# Reading a minibinder's interface with a DsrE family protein

Our target was a DsrE family protein.

Target sequence: MHARCSTGSANGGPRGYACHASNLQLEESGVKYLLVINGNDPETIWNALRFGSAVLSRGHEAAAFLLGAAVEIEQLDNARFDVHRLLLRFDELGGVVLSCTTCLRLRKMDAAAVCPMSTMDDLARLTEEADRVLTFG

Starting minibinder: NREAERRIRRLLLEFFPRLGDRKSYYDAFLAELEKNDGDVFPALKALLKKRGISAWETRKVIREVARIERASQ

A model of the two together, with the target as the first chain:
């Protein structure tokens, strides 16, 4: 059980609604990390996804936005930096990966199912709403 | 695919339980789908934006819809 409801707060006793509201606020109080990934260097993408998985494991929220050559992520086959495995782990932990629509079209590529297409307008709005924005590549 | 659309409808109900008229928002989704030539993701984005849902929360819905579509393939 969350300690805030049982020990750390005067939660209001029979007004357990404050504890319940605190749980909702706790879920919304998680830090929102936006990871903007550019380029297709396997080690760079690998580290970005490792970081993303780490913050997700800490109970925060994370989204990755793929720009430029990073949209080629499913084509990267590297035994040392297994980007595909980390992409699946990031997704399993609740991470969201979005791919730049224009960048895919310039390369005549379709978006992977795990990396839905998204636009620059979406990126701008996500950036405005995020708590932390980190760029890789 | 009509089964995928029903799953998406149920998913929207789970994310936005305060929608008073379930038929009304589903009809709105279908209208957005038509405007977007059957493309689910732009339709969802447009619907959710009109309902005041943030881009950050919308990405969660997009993720779950992508999972549903993968499972139906």
């Amino acid at each position: 059980m969350h300690a805030r409801c049982s020990t750390g707060s005067a939660n209001g006793g029979p007004r357990g609604y404050a504890c319940h509201a605190s749980n909702l606020q706790l879920e919304e109080s998680g830090v929102k990390y936006l990871l903007v990934i550019n380029g297709n260097d396997p080690e760079t993408i690998w580290n970005a996804l490792r970081f993303g998985s780490a913050v997700l494991s800490r109970g925060h929220e994370a989204a990755a936005f793929l720009l430029g050559a990073a949209v080629e992520i499913e084509q990267l086959d590297n035994a040392r930096f297994d980007v595909h495995r980390l992409l699946l782990r990031f997704d399993e932990l609740g991470g969201v990966v979005l791919s730049c629509t224009t960048c895919l079209r310039l390369r005549k590529m379709d978006a992977a199912a795990v990396c839905p297409m998204s636009t620059m307008d979406d990126l701008a709005r996500l950036t405005e709403e995020a708590d932390r924005v980190l760029t890789f590549g | 695919n009509r089964e995928a659309e029903r799953r998406i409808r149920r998913l929207l109900l789970e994310f936005f339980p305060r929608l008073g008229d379930r038929k009304s928002y589903y009809d709105a989704f279908l209208a957005e789908l038509e405007k977007n030539d059957g493309d689910v993701f732009p339709a969802l984005k447009a619907l959710l934006k009109k309902r005041g849902i943030s881009a950050w929360e919308t990405r969660k819905v997009i993720r779950e819809v992508a999972r549903i579509e993968r499972a139906s393939q």

Nobody measured binding here; every structure and outcome I will describe came from a prediction model.

## 1. A55S + R67T

A55S + R67T greatly weakened predicted affinity. In the starting binder, Ala55 rested against the target's Arg125 and Leu126, while Arg67 made a salt bridge to the target's Asp91. The mutant had no reliable pose, so we can only infer that a hydroxyl beside leucine, the missing positive charge, or both were costly.

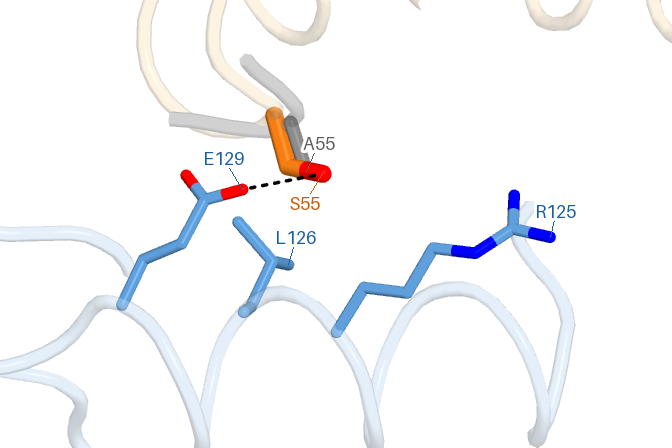
A55S beside target Arg125, Leu126 and Glu129, with the old side chain gray, the new one orange and target residues blue, as in every close-up. Throughout, dashed lines are the polar contacts of just the one model drawn; the description keeps to bonds found in a majority of the models.

## 2. W56F + R63M

Next came W56F + R63M, and modelled binding worsened sharply. Binder Trp56 had covered the target's Lys32, Leu34, Ala63 and Leu126 and hydrogen-bonded to Glu61. Binder Arg63 had paired with target Asp91. Phenylalanine lacks tryptophan's reach and ring NH, and methionine has no charge. Either loss could matter, and the model could not place the mutant with confidence.

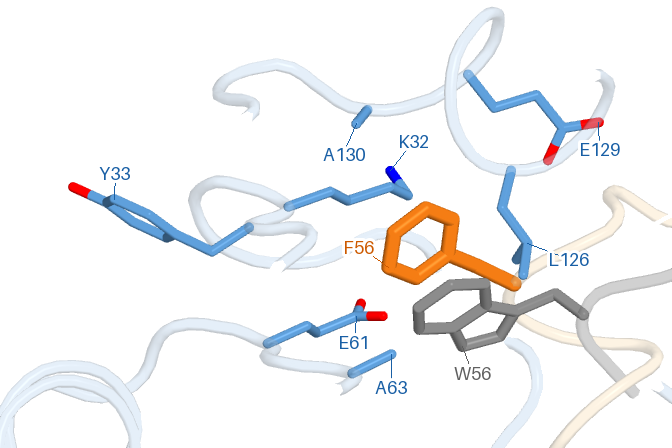
W56F among target residues including Lys32, Glu61 and Leu126.

## 3. I62S + R67K

Relative to the best design so far, still the starting one, I62S + R67K was predicted to bind about the same. Binder Ser62 gave up isoleucine's contact with target Pro116, and Lys67 only grazed target Asp91. The binder's Phe41 now leaned on Pro116, perhaps compensating. Neither mutation was kept.

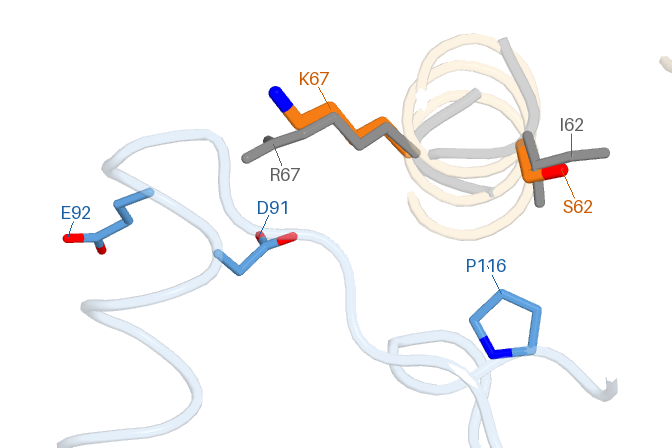
I62S and R67K with target Asp91, Glu92 and Pro116.

## 4. A55K + A66M

The computed interaction of A55K + A66M lost a great deal of strength. Both mutations lengthened a binder alanine: Ala55 against target Arg125 and Leu126, and Ala66 just within reach of target Ala113 and Pro116. No trustworthy pose emerged. Crowding is plausible at either site, and lysine would also bring positive charge near Arg125.

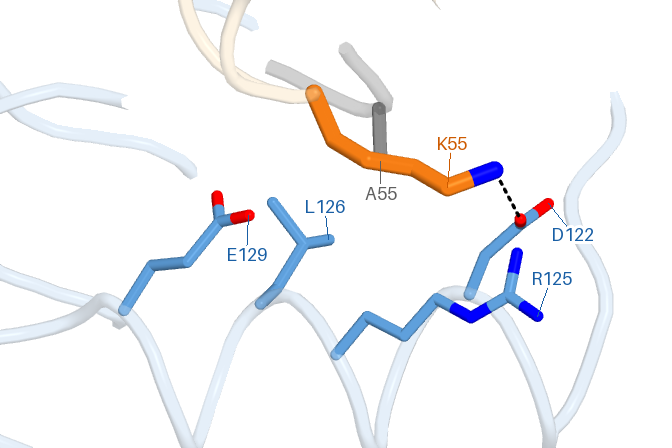
A55K with target Asp122, Arg125, Leu126 and Glu129.

## 5. S54T + R67Q

S54T + R67Q lowered predicted affinity. Binder Ser54, in the loop before the fourth helix, had brushed the target's Arg125 and Glu129. Threonine added a branch there, while glutamine removed the charge that had paired with target Asp91. With the pose uncertain, I cannot separate their effects.

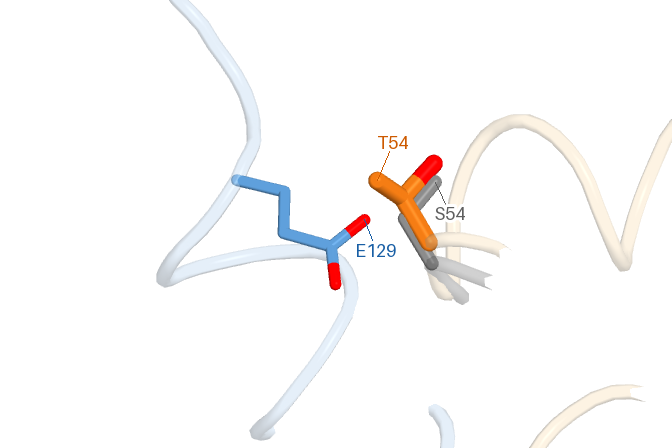
S54T near target Glu129, with the mutant laid onto the earlier design's pose.

## 6. R59L + R70A

With R59L + R70A, modelled binding improved. Binder Arg59 had lain against target Val96; in a shifted pose, Leu59 met the target's Leu98, Met117 and Leu126. That greasy patch probably suits a hydrocarbon better than a charged group. Binder Ala70 lost arginine's hydrogen bond to the backbone of target Ala113, yet the pair came out ahead. This mutant became the best design so far.

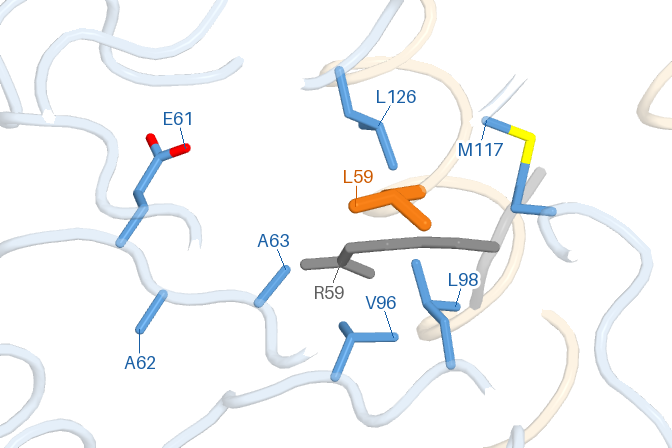
R59L among target residues including Val96, Leu98, Met117 and Leu126.

## 7. S54Y + A55F

Against that new reference, S54Y + A55F was expected to bind far worse. Binder Tyr54 lay on target Glu129, and Phe55 added target Asp122 to alanine's old partners, keeping its backbone hydrogen bond to Glu129. So added contact need not help. The pose moved, and I suspect the rings pushed the binder out of a better fit.

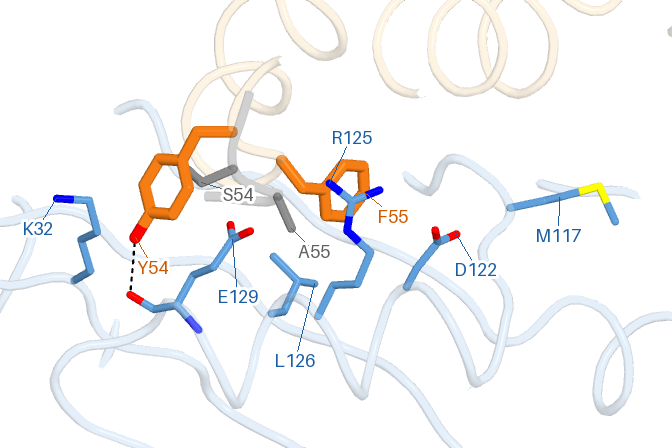
S54Y and A55F with target residues including Asp122, Arg125, Leu126 and Glu129.

## 8. S54G + E57T

The predicted interaction of S54G + E57T roughly kept the strength of the best design so far. Binder Gly54 skimmed target Arg125 and Glu129, as serine had, suggesting that the hydroxyl was dispensable. Binder Thr57 settled against target Leu26, which glutamate had only grazed, without a net gain. The pair was not carried forward.

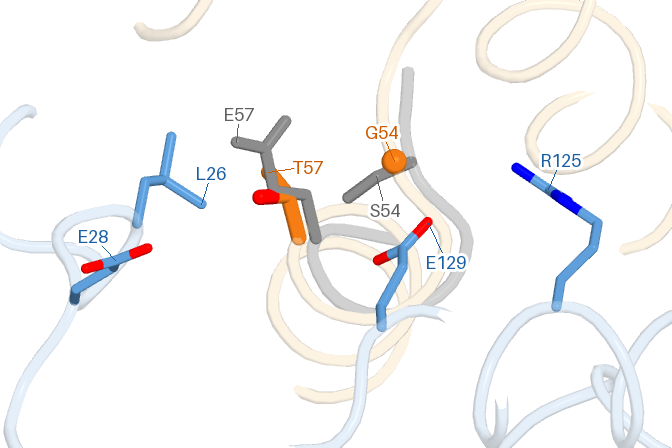
S54G and E57T with target Leu26, Glu28, Arg125 and Glu129.

## 9. T58W + I62L

T58W + I62L reduced computed affinity. Binder Trp58 pressed on target Met117, which threonine had hardly reached, and position 62 traded target Pro116 for Cys115 as the pose shifted. These are reasonable hydrophobic pairings, so the contacts alone do not explain the loss, though the bulky indole may have displaced the helix.

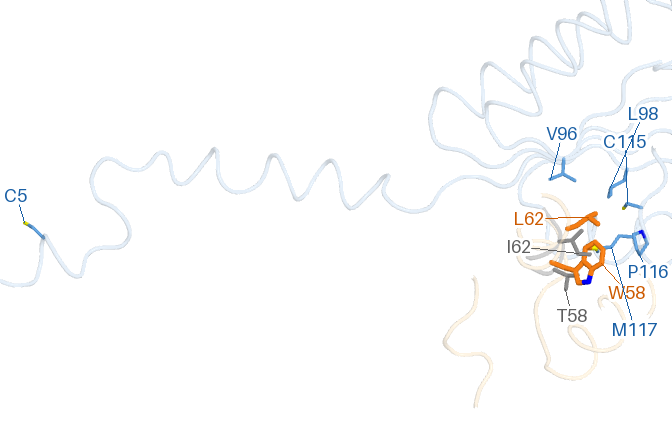
T58W and I62L with target residues including Cys115, Pro116 and Met117.

## 10. W56Y + R63Y

Then came W56Y + R63Y, and predicted binding worsened. The pose changed, and binder Tyr56 retained the target's Lys32, Glu61 and Leu126 but lost Tyr33, Leu34, Ala63 and Ala130. Binder Tyr63 hydrogen-bonded to target Asp91 and touched Cys5 and Val96. My reading is that a single ring underfilled tryptophan's site, although the mutation at 63 may share the cost.

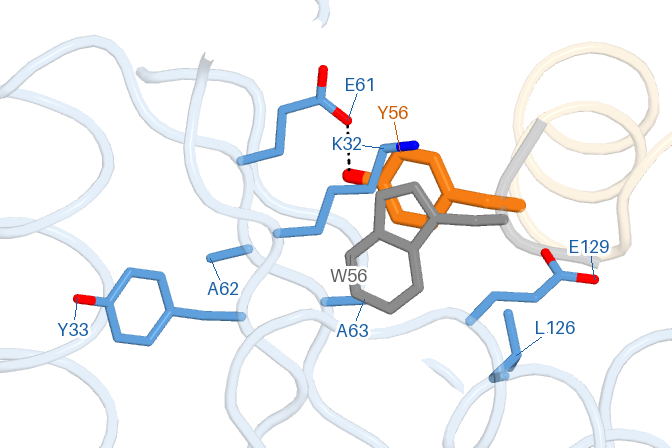
W56Y with target residues including Lys32, Tyr33, Glu61 and Leu126.

## 11. L59A + R63M

Relative to the best design so far, L59A + R63M was predicted to bind much worse. Alanine shortened the binder side chain that had touched target Leu98, Met117 and Leu126. Methionine could not reproduce Arg63's hydrogen bond to the backbone of target Asp91. There was no dependable pose. R63M had also been in the second mutant, which made it a suspect without isolating it.

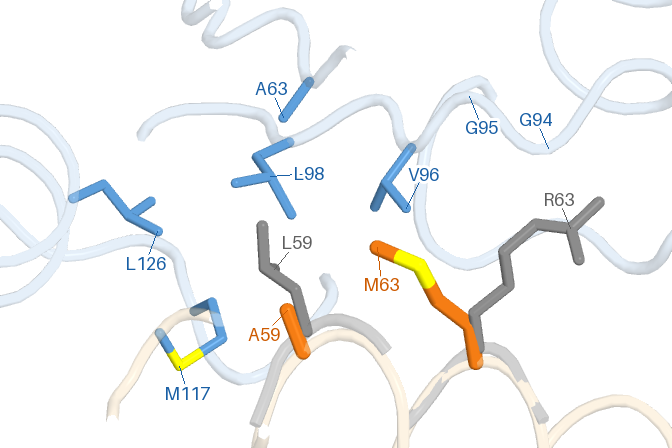
L59A and R63M near target Val96, Leu98 and Met117, with the mutant laid onto the earlier design's pose.

## 12. P42A + W56E

The modelled interaction of P42A + W56E became far weaker, and the binder found no convincing position. Its Pro42 had made only glancing contact with target Pro116, whereas Trp56 had filled a broad site. Glutamate would leave the target's Leu34 and Leu126 poorly covered and put negative charge near Glu61 and Glu129, making W56E the likelier cause.

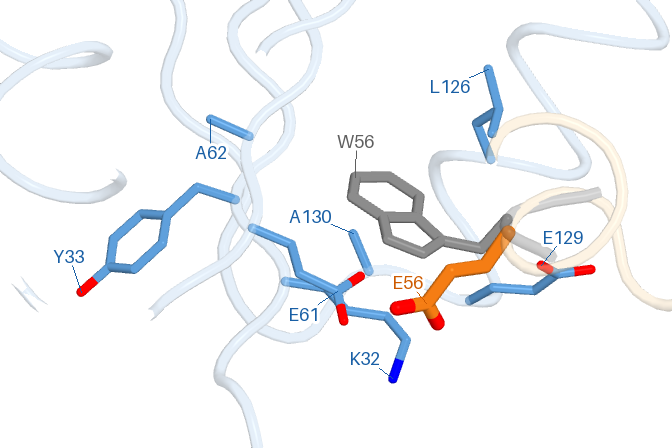
W56E near target Lys32, Glu61, Leu126 and Glu129, with the mutant laid onto the earlier design's pose.

## 13. F41Q + K60R

F41Q + K60R improved predicted affinity. Binder Gln41 still rested on target Pro116, and Arg60 kept lysine's salt bridge to target Glu61 while losing Leu26. The pose adjusted, and binder Leu59 lost target Leu126. Arginine's broader charged group might pair better with glutamate, but these contacts do not really account for the gain. Both mutations joined the best design so far.

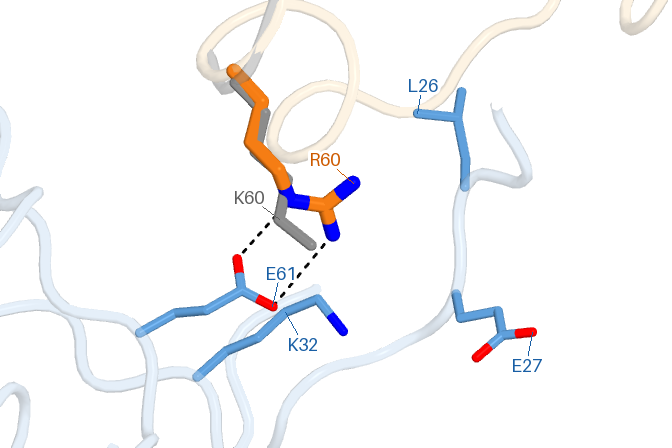
K60R with target Leu26, Glu27, Lys32 and Glu61.

## 14. E57N + R63H

For E57N + R63H, computed binding held about level. Binder position 57 had no stable partner before or after. Binder His63 stayed against target Gly94 and Val96 but lost arginine's salt bridge and hydrogen bond with Asp91, so those were apparently not essential here. In the shifted pose, binder Trp56 gained a hydrogen bond to target Glu61 and lost one to the Leu126 backbone. The pair was set aside.

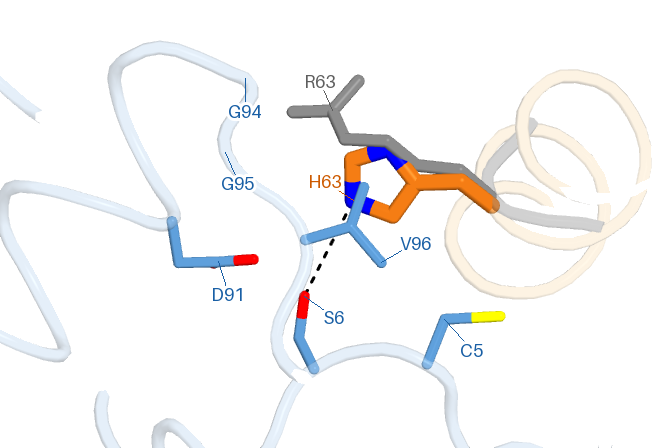
R63H near target Asp91, Gly94 and Val96, with the old binder laid onto the new pose.

## 15. K45P + S54L

Compared with the best design so far, K45P + S54L was expected to bind far worse. Binder Lys45 had formed a salt bridge with target Asp122, hydrogen-bonded to the Pro116 backbone and lain along Met117. Proline did none of this and may also have distorted the third helix. Binder Leu54 reached target Glu129 as the pose moved, but a hydrocarbon offers a carboxylate little.

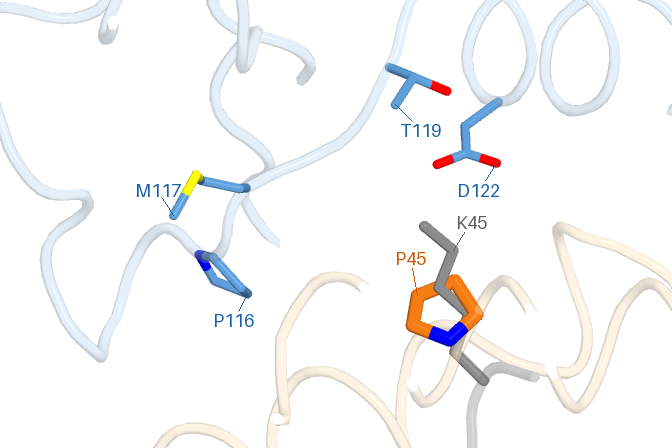
K45P with target Pro116, Met117, Thr119 and Asp122.

## 16. L59A + R67E

The predicted interaction of L59A + R67E gained strength, and both mutations were kept. Binder Ala59 retained target Leu98 but released Val96 and Met117. Position 67 went from brushing target Asp91 to brushing Ala113. As the pose shifted, binder Arg63 left target Gly94 and Val96 for Val114 and a hydrogen bond to the Ala113 backbone, and binder Lys45 bonded to the target's Met117 backbone.

Perhaps the smaller side chain let the helix reseat. L59A had fared badly alongside R63M, so its value may depend on its neighbours.

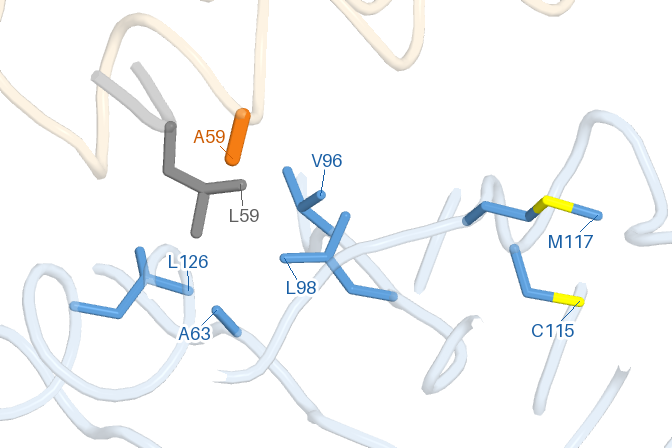
L59A with target residues including Val96, Leu98, Met117 and Leu126.

## What this target wants

That last mutant was the best overall, predicted to bind far better than the start, with a confidently modelled interface. It carried F41Q + R59A + K60R + R67E + R70A.

Final sequence: NREAERRIRRLLLEFFPRLGDRKSYYDAFLAELEKNDGDVQPALKALLKKRGISAWETARVIREVAEIEAASQ

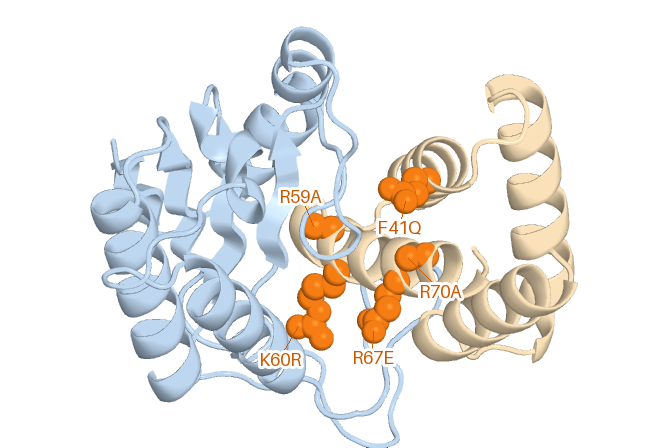
The final complex, with the target pale blue, the binder pale orange and side chains that differ from the start as orange spheres.

Mutations always came in pairs, so single-position preferences remain inferences. The predictions favored tryptophan at binder position 56, spanning the target's strand residues Lys32 to Leu34 and Glu61 to Ala63, along with Leu126. Beside it, they favored a small Ala55 against target Arg125 and Leu126. Both binder residues also hydrogen-bonded through their backbones to target Glu129.

Further along, the models favored nonpolar contact: leucine or, in the right setting, alanine at binder position 59 against target Leu98, with binder Ile62 and Ala66 on target Pro116. Positive binder side chains met the surrounding target acids, Lys45 with Asp122, Lys49 with Asp121 and Arg63 with Asp91, although histidine was tolerated at 63. The arginines at 67 and 70 were dispensable.

As for what to avoid, the predictions went against every mutant that replaced binder Ala55 or Trp56, enlarged Ser54, or put proline at 45, tryptophan at 58 or methionine at 63.